# Design review: a nanobody against a cyanobacterial DUF4926 protein

The target was a DUF4926 domain-containing protein from Cyanophyceae.

Target sequence: MNETIKLLDVVALTEDLPEVNLYRGQVGTIVEILAGGKAFEVEFCDPSGRTYESLGLQPEQFIVLYFAPVSRAYSSFQVNEPR

Starting nanobody, numbered sequentially along the chain: QVQLVETGGGLVQPGGSLRLSCTASGFTLGDYYNTWYRQAPGKQRELVAVIGAKYGRTNYTDSVRGRFTISRDNTKNMVYLQMNSLKPEDTAVYYCNVGNSESWGQGTQVTVSS

Folding the sequences together gives this model.
């Protein structure tokens, strides 16, 4: 999982961080890779896109989210449609 | 409405430099993380650089690291991309963006011709 974490990945917290008023499920974006890939700067944005918090997180504190449909080799195998 | 305008593109020889500018109207760029993307003909738009909103931290895609510098001037509400040591593979239309907005400007063409 760490080798797949990259700039601008969208992530969600998997734990509460009440000292900075962040809670499990809040969504952020990776804007920096720190400590040789062992930590990541995450910016949390409101619905208008404004950043309301930014902090360094370890991979265990978030999960990478995938919004777009996944393009797979299986999908390629299923595309045998006549034209 | 978000309005972004990219300027500063042009034709340049390999090894040359250009400075791109991104201006915004109707909002404050410093409230958002800002990005530069580029798109070469027949290719997908790719990330080039990012600058964070709160701490101004910067990062770059590997192909431009050490050659390009993203910066922001909050007093002018502008974001820049200084491009040094340009290579033919840097030829593309360059776009700025804010917070993964779906609103894109016209972009500015950069052509590095050997």

All structures, and every verdict on whether a mutation helped, harmed or preserved binding, came from computation rather than measurement.

## Round 1: G52Q

When G52Q was introduced into the starting design, predicted binding improved. Gly52 in the binder's CDR2 had only grazed target Glu43, whereas glutamine packed against target Val31 and hydrogen-bonded to Glu32, plausibly filling unused space. Binder Tyr33, Lys54 and Asn59 also gained hydrogen bonds, while Val50 and Arg57 lost some packing. This variant became the current lead.

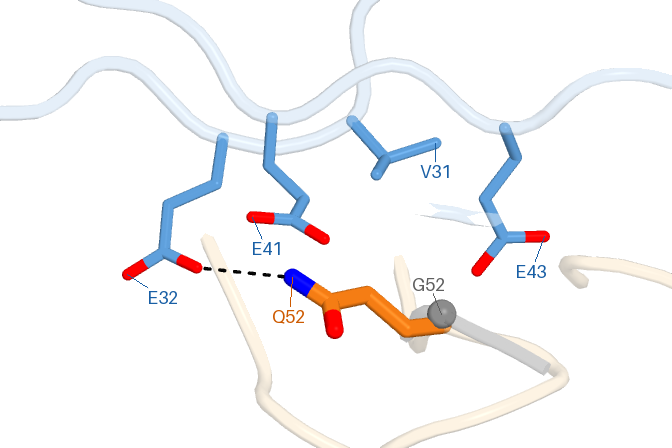
G52Q with target Val31, Glu32, Glu41 and Glu43, showing the old side chain in gray, the new one in orange and target residues in blue. In every panel, a dashed line is a polar contact in that particular model; the discussion ignores those that don't recur across predictions.

## Round 2: K54L

Predicted binding after K54L was reduced. The CDR2 lysine had formed a salt bridge with target Glu53, packed on Ser54 and made a backbone hydrogen bond to Glu43. Leucine merely rested against target Thr51 and Glu53, which apparently did not repay the lost polar interactions.

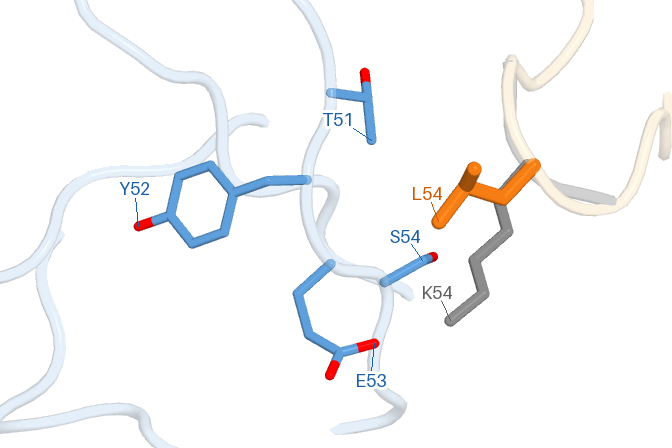
K54L with target Thr51, Tyr52, Glu53 and Ser54.

## Round 3: D31Q+N59Y

Swapping in D31Q+N59Y left the nanobody a weaker binder in the model. In CDR1, Gln31 reduced a salt bridge with target Arg50 to a hydrogen bond. In CDR2, Tyr59 still touched target Leu7 but lost asparagine's contacts with Glu32 and the Val31 backbone. Binder Tyr33 and Thr35 also lost contacts. Either mutation could have been responsible.

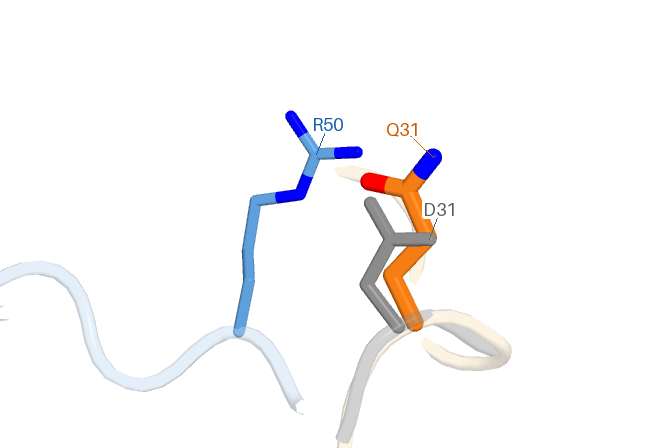
D31Q with target Arg50, the old binder laid onto the new pose.

## Round 4: Y32G+Y33N

For the Y32G+Y33N variant, predicted binding deteriorated sharply, and no reliable pose emerged. In CDR1, Tyr32 had lain against target Gly49 and Arg50, while Tyr33 had covered a largely nonpolar patch of target Leu8, Thr29, Val31 and Cys45. Removing both rings probably sacrificed too much buried surface, though their separate roles remained unresolved.

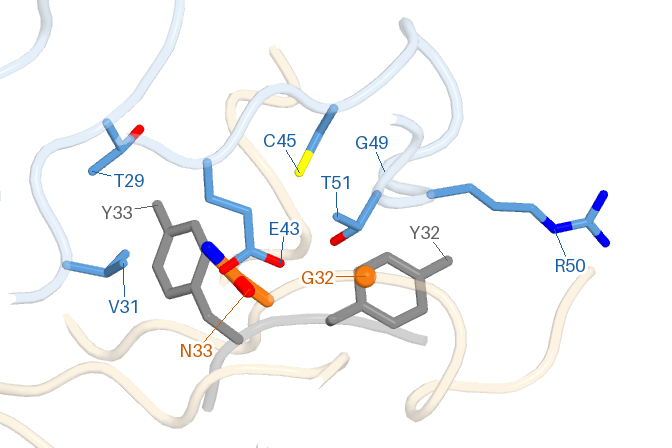
Y32G+Y33N with target Thr29, Val31, Glu43, Cys45, Gly49, Arg50 and Thr51.

## Round 5: Y33M+Q52L

Relative to the current lead, Y33M+Q52L was predicted to bind far worse, and it could not be placed with confidence. Methionine lacked the flat ring that had covered the target's Leu8 patch, and leucine could not hydrogen-bond to target Glu32. The starting glycine had managed without that bond, so its loss alone seemed an insufficient explanation.

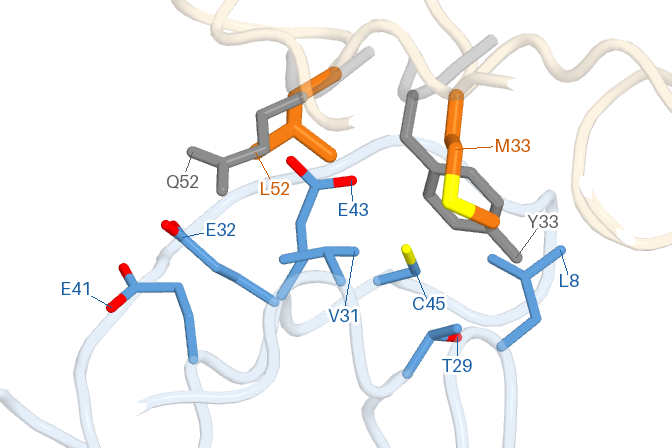
Y33M+Q52L with target Leu8, Thr29, Val31, Glu32, Glu41, Glu43 and Cys45.

## Round 6: A53G

Against the target, the A53G form performed far worse than the current lead in the model, with no dependable pose. Ala53 in CDR2 had packed on target Thr51 and hydrogen-bonded through its backbone to Glu43. Glycine removed only a methyl group, but may have both left a gap and loosened the loop presenting that bond.

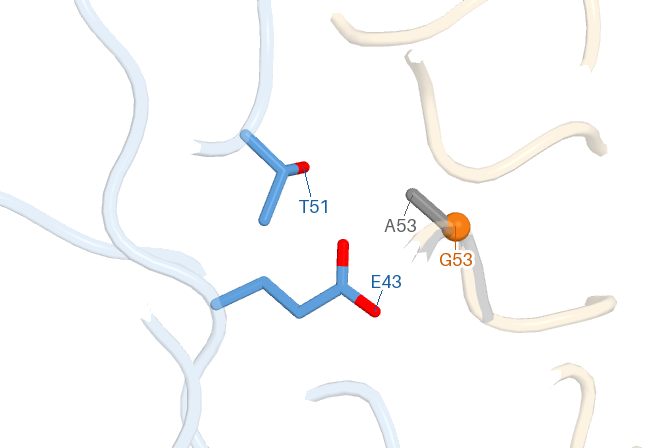
A53G with target Glu43 and Thr51, the variant laid onto the earlier design's pose.

## Round 7: Y33M+Y55G

When Y33M+Y55G was introduced into the current lead, predicted binding declined. Met33 still reached target Leu8, Thr29 and Val31 but lost Cys45 and the hydrogen bond to Thr29. In CDR2, Gly55 gave up tyrosine's contact with target Ser54, and binder Arg57 stopped packing on target Glu32. Because this variant kept a pose, Met33 alone probably did not account for the collapse in round 5.

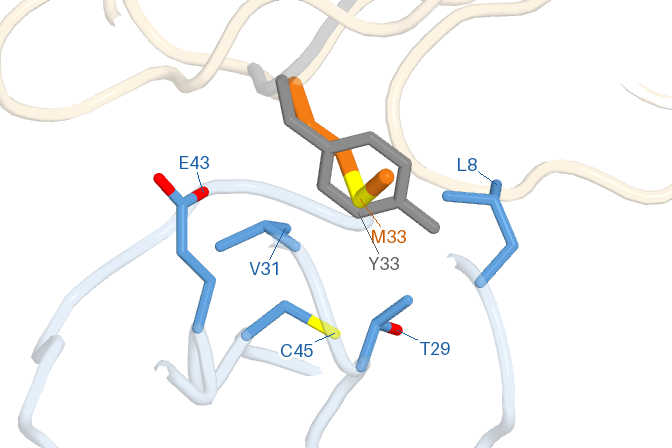
Y33M with target Leu8, Thr29, Val31, Glu43 and Cys45.

## Round 8: Y33W

Predicted binding after Y33W was greatly reduced, and the model found no convincing pose. Tryptophan kept the aromatic character of binder Tyr33, but its double ring may have been too bulky for the space among target Leu8, Thr29, Val31 and Cys45.

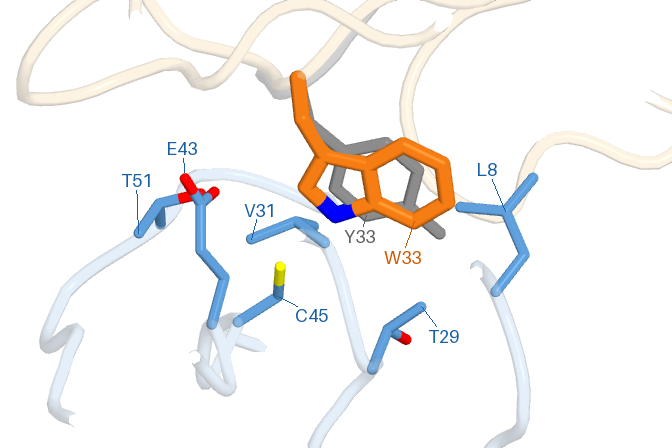
Y33W with target Leu8, Thr29, Val31, Glu43, Cys45 and Thr51.

## Round 9: D31L+Q52K

Swapping in D31L+Q52K gave a much weaker predicted binder with no trustworthy pose. Leucine could not replace the salt bridge from binder Asp31 to target Arg50. Lysine might in principle have paired with target Glu32, but could have fitted poorly where glutamine had packed on Val31. Neither mutation was tested alone.

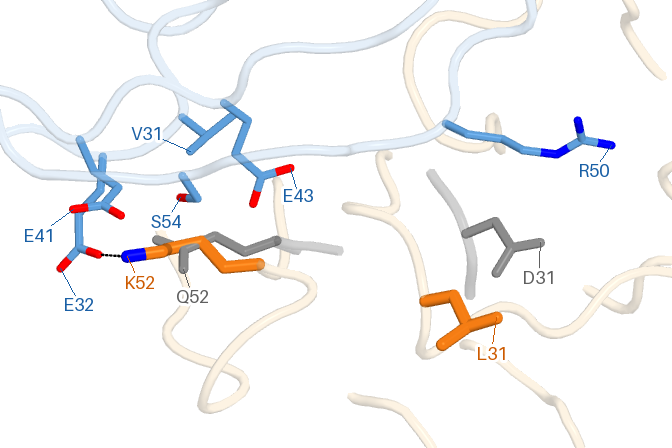
D31L+Q52K with target Val31, Glu32, Glu41, Glu43, Arg50 and Ser54.

## Round 10: R57Y

For the R57Y variant, computed binding fell steeply, leaving the pose uncertain. In the current lead, Arg57 in CDR2 had formed salt bridges with both target Glu32 and Glu41. A neutral ring presumably left that acidic pair without its positive partner.

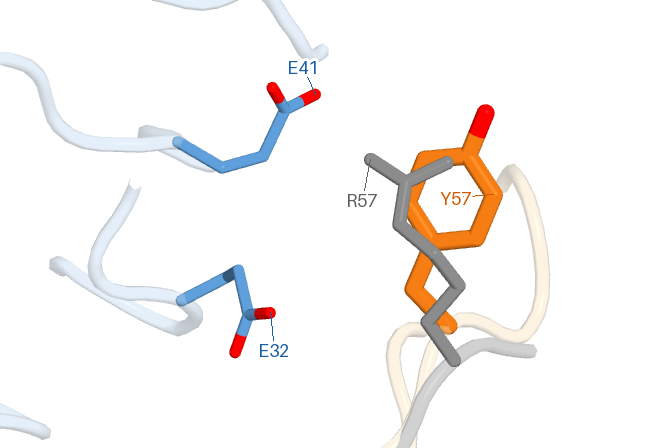
R57Y with target Glu32 and Glu41.

## Round 11: N59R

Relative to the current lead, N59R was expected to bind far worse. Arginine kept the packing on target Leu7 and Glu32 and added a salt bridge to Glu32, while binder Tyr55 gained contact with target Glu41. However, asparagine's hydrogen bond to the target Val31 backbone disappeared, as did the one from binder Lys54 to target Glu43. These changes did not explain so large a drop, though crowding near binder Arg57 was possible.

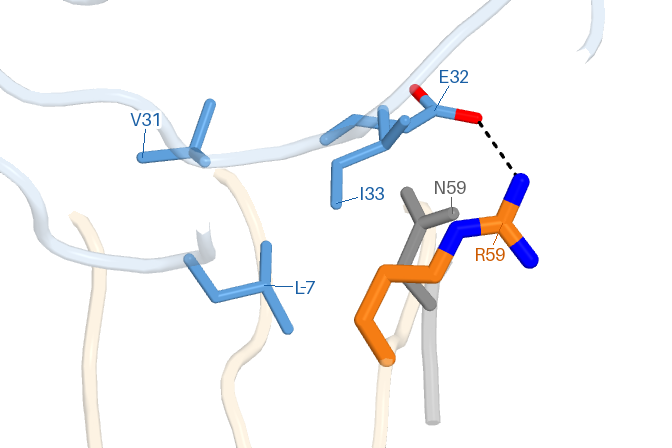
N59R with target Leu7, Val31, Glu32 and Ile33.

## Round 12: Y33F+E102D

Against the target, the Y33F+E102D form was predicted to outperform the current lead, and replaced it. Phe33 gave up the hydrogen bond to target Thr29 but kept all of tyrosine's packing and added Glu43. Binder Tyr55 gained contact with target Glu41, while Thr35 lost target Leu8 and Lys54 lost its backbone bond to target Glu43. Position 102 in CDR3 made no steady contact before or after, so Phe33 was the likelier contributor, although it was never isolated.

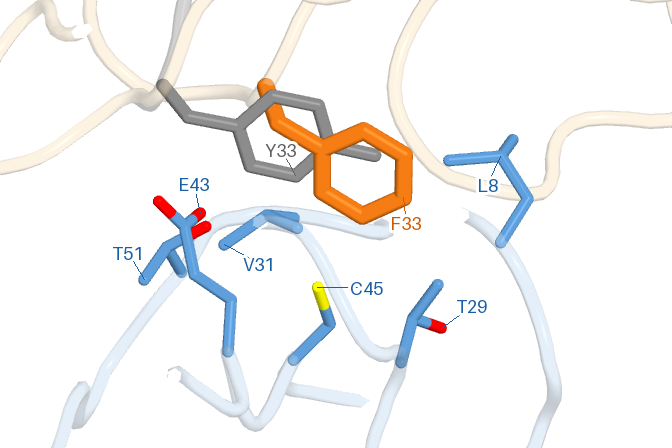
Y33F with target Leu8, Thr29, Val31, Glu43, Cys45 and Thr51.

## Round 13: K54L

When K54L was introduced into the new lead, predicted binding held steady. Here binder Lys54 had only packed on target Ser54. Leucine kept that contact and added Thr51 and Glu53, while binder Tyr55 lost target Glu41. Unlike in round 2, there was no salt bridge or backbone bond to forfeit, which may explain the different result. The current lead retained lysine.

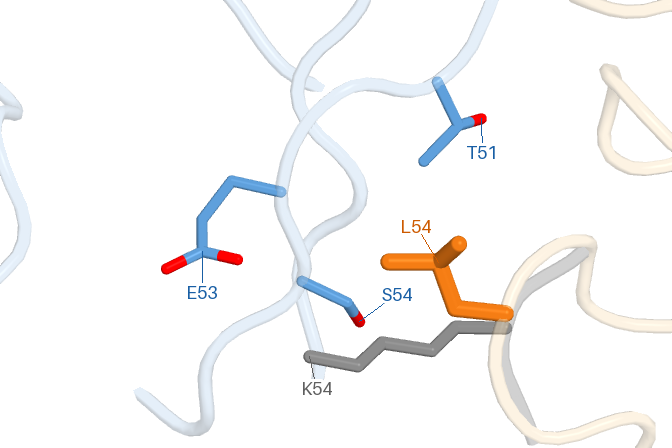
K54L with target Thr51, Glu53 and Ser54.

## Round 14: R57F

Predicted binding after R57F was drastically reduced, and no credible pose was found. Like tyrosine before it, phenylalanine could not reproduce the salt bridges from binder Arg57 to target Glu32 and Glu41. The two results suggested that this site needed positive charge, although poor fit of a ring could also have contributed.

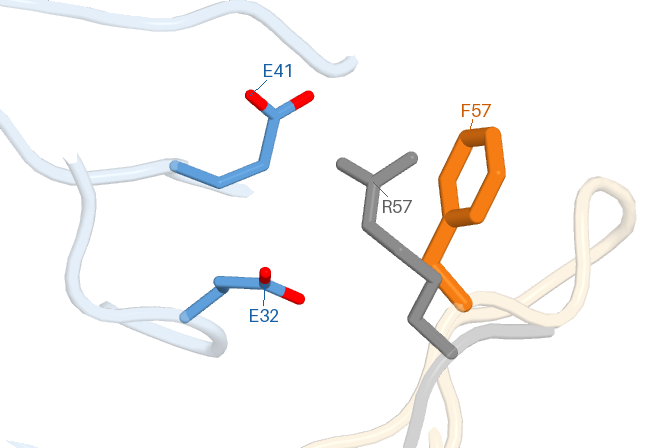
R57F with target Glu32 and Glu41.

## Round 15: F33R

Swapping in F33R made the nanobody a far weaker binder in the model. Arginine formed a salt bridge with target Glu43 and still touched Thr29 and Val31, but lost Leu8 and Cys45. Binder Val50 also lost contact with target Leu8. A charge pair appeared to be poor compensation for uncovering the nonpolar patch.

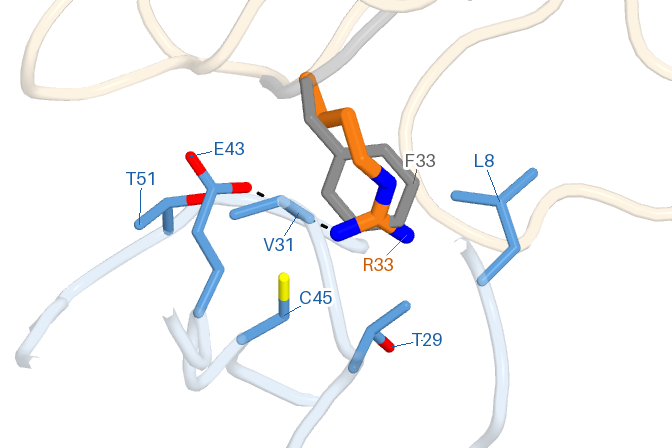
F33R with target Leu8, Thr29, Val31, Glu43, Cys45 and Thr51.

## Round 16: Y55K

For the Y55K variant, predicted binding improved. Binder Tyr55 had simply packed against target Glu41, whereas lysine kept that contact and added a salt bridge, plausibly a better match for this acidic surface. Neighboring Lys54 regained its backbone hydrogen bond to target Glu43 and picked up Thr51 and Tyr52. The mutation was kept.

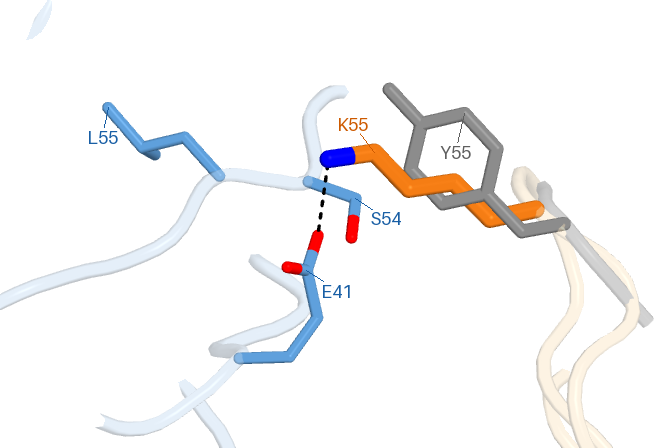
Y55K with target Glu41, Ser54 and Leu55.

## The final design: Y33F+G52Q+Y55K+E102D

The best design carried the mutations from rounds 1, 12 and 16. It was predicted to bind far better than the starting nanobody, and its interface was modelled with confidence.

Final sequence: QVQLVETGGGLVQPGGSLRLSCTASGFTLGDYFNTWYRQAPGKQRELVAVIQAKKGRTNYTDSVRGRFTISRDNTKNMVYLQMNSLKPEDTAVYYCNVGNSDSWGQGTQVTVSS

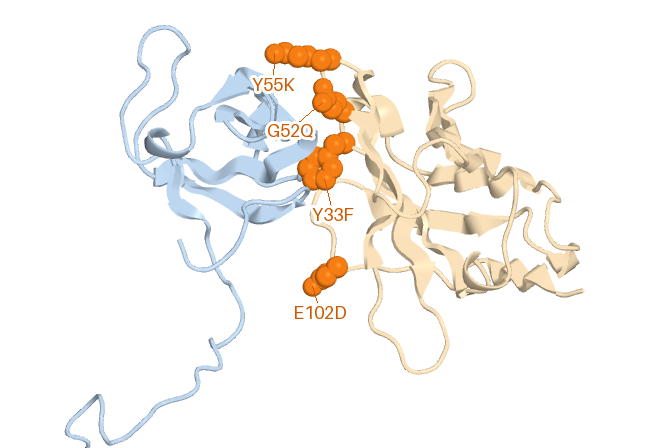
The whole final complex, with the target in pale blue, the binder in pale orange and side chains that differ from the start as orange spheres.

## What this target wants from a binder

CDR1 and CDR2 carried most of the modelled interface. The predictions favored a single aromatic ring at binder position 33, covering target Leu8, Thr29, Val31 and Cys45. The tyrosine hydroxyl appeared dispensable, while tryptophan and arginine fared badly. Binder Thr35, Tyr37, Leu47 and Val50 extended the packing across target Leu7 and Leu8, and CDR3 contributed a hydrogen bond from Asn100 to target Thr29, though none of these was varied.

Around target Glu32 and Glu41, the predictions favored positive charge at binder positions 55 and 57, with neutral amides at 52 and 59. They also favored keeping binder Ala53 against target Thr51, and binder Asp31 and Tyr32 beside target Arg50, although the evidence for that CDR1 pair came only from combined mutations. Binder position 54 tolerated leucine only in a design where lysine had no polar contacts to lose.

The predictions argued against aromatic rings at binder position 57, glycine at 53 and arginine at 33 or 59. Those two arginines each made a new salt bridge yet sharply lowered predicted binding, so added charge seemed useful only where it preserved the surrounding contacts.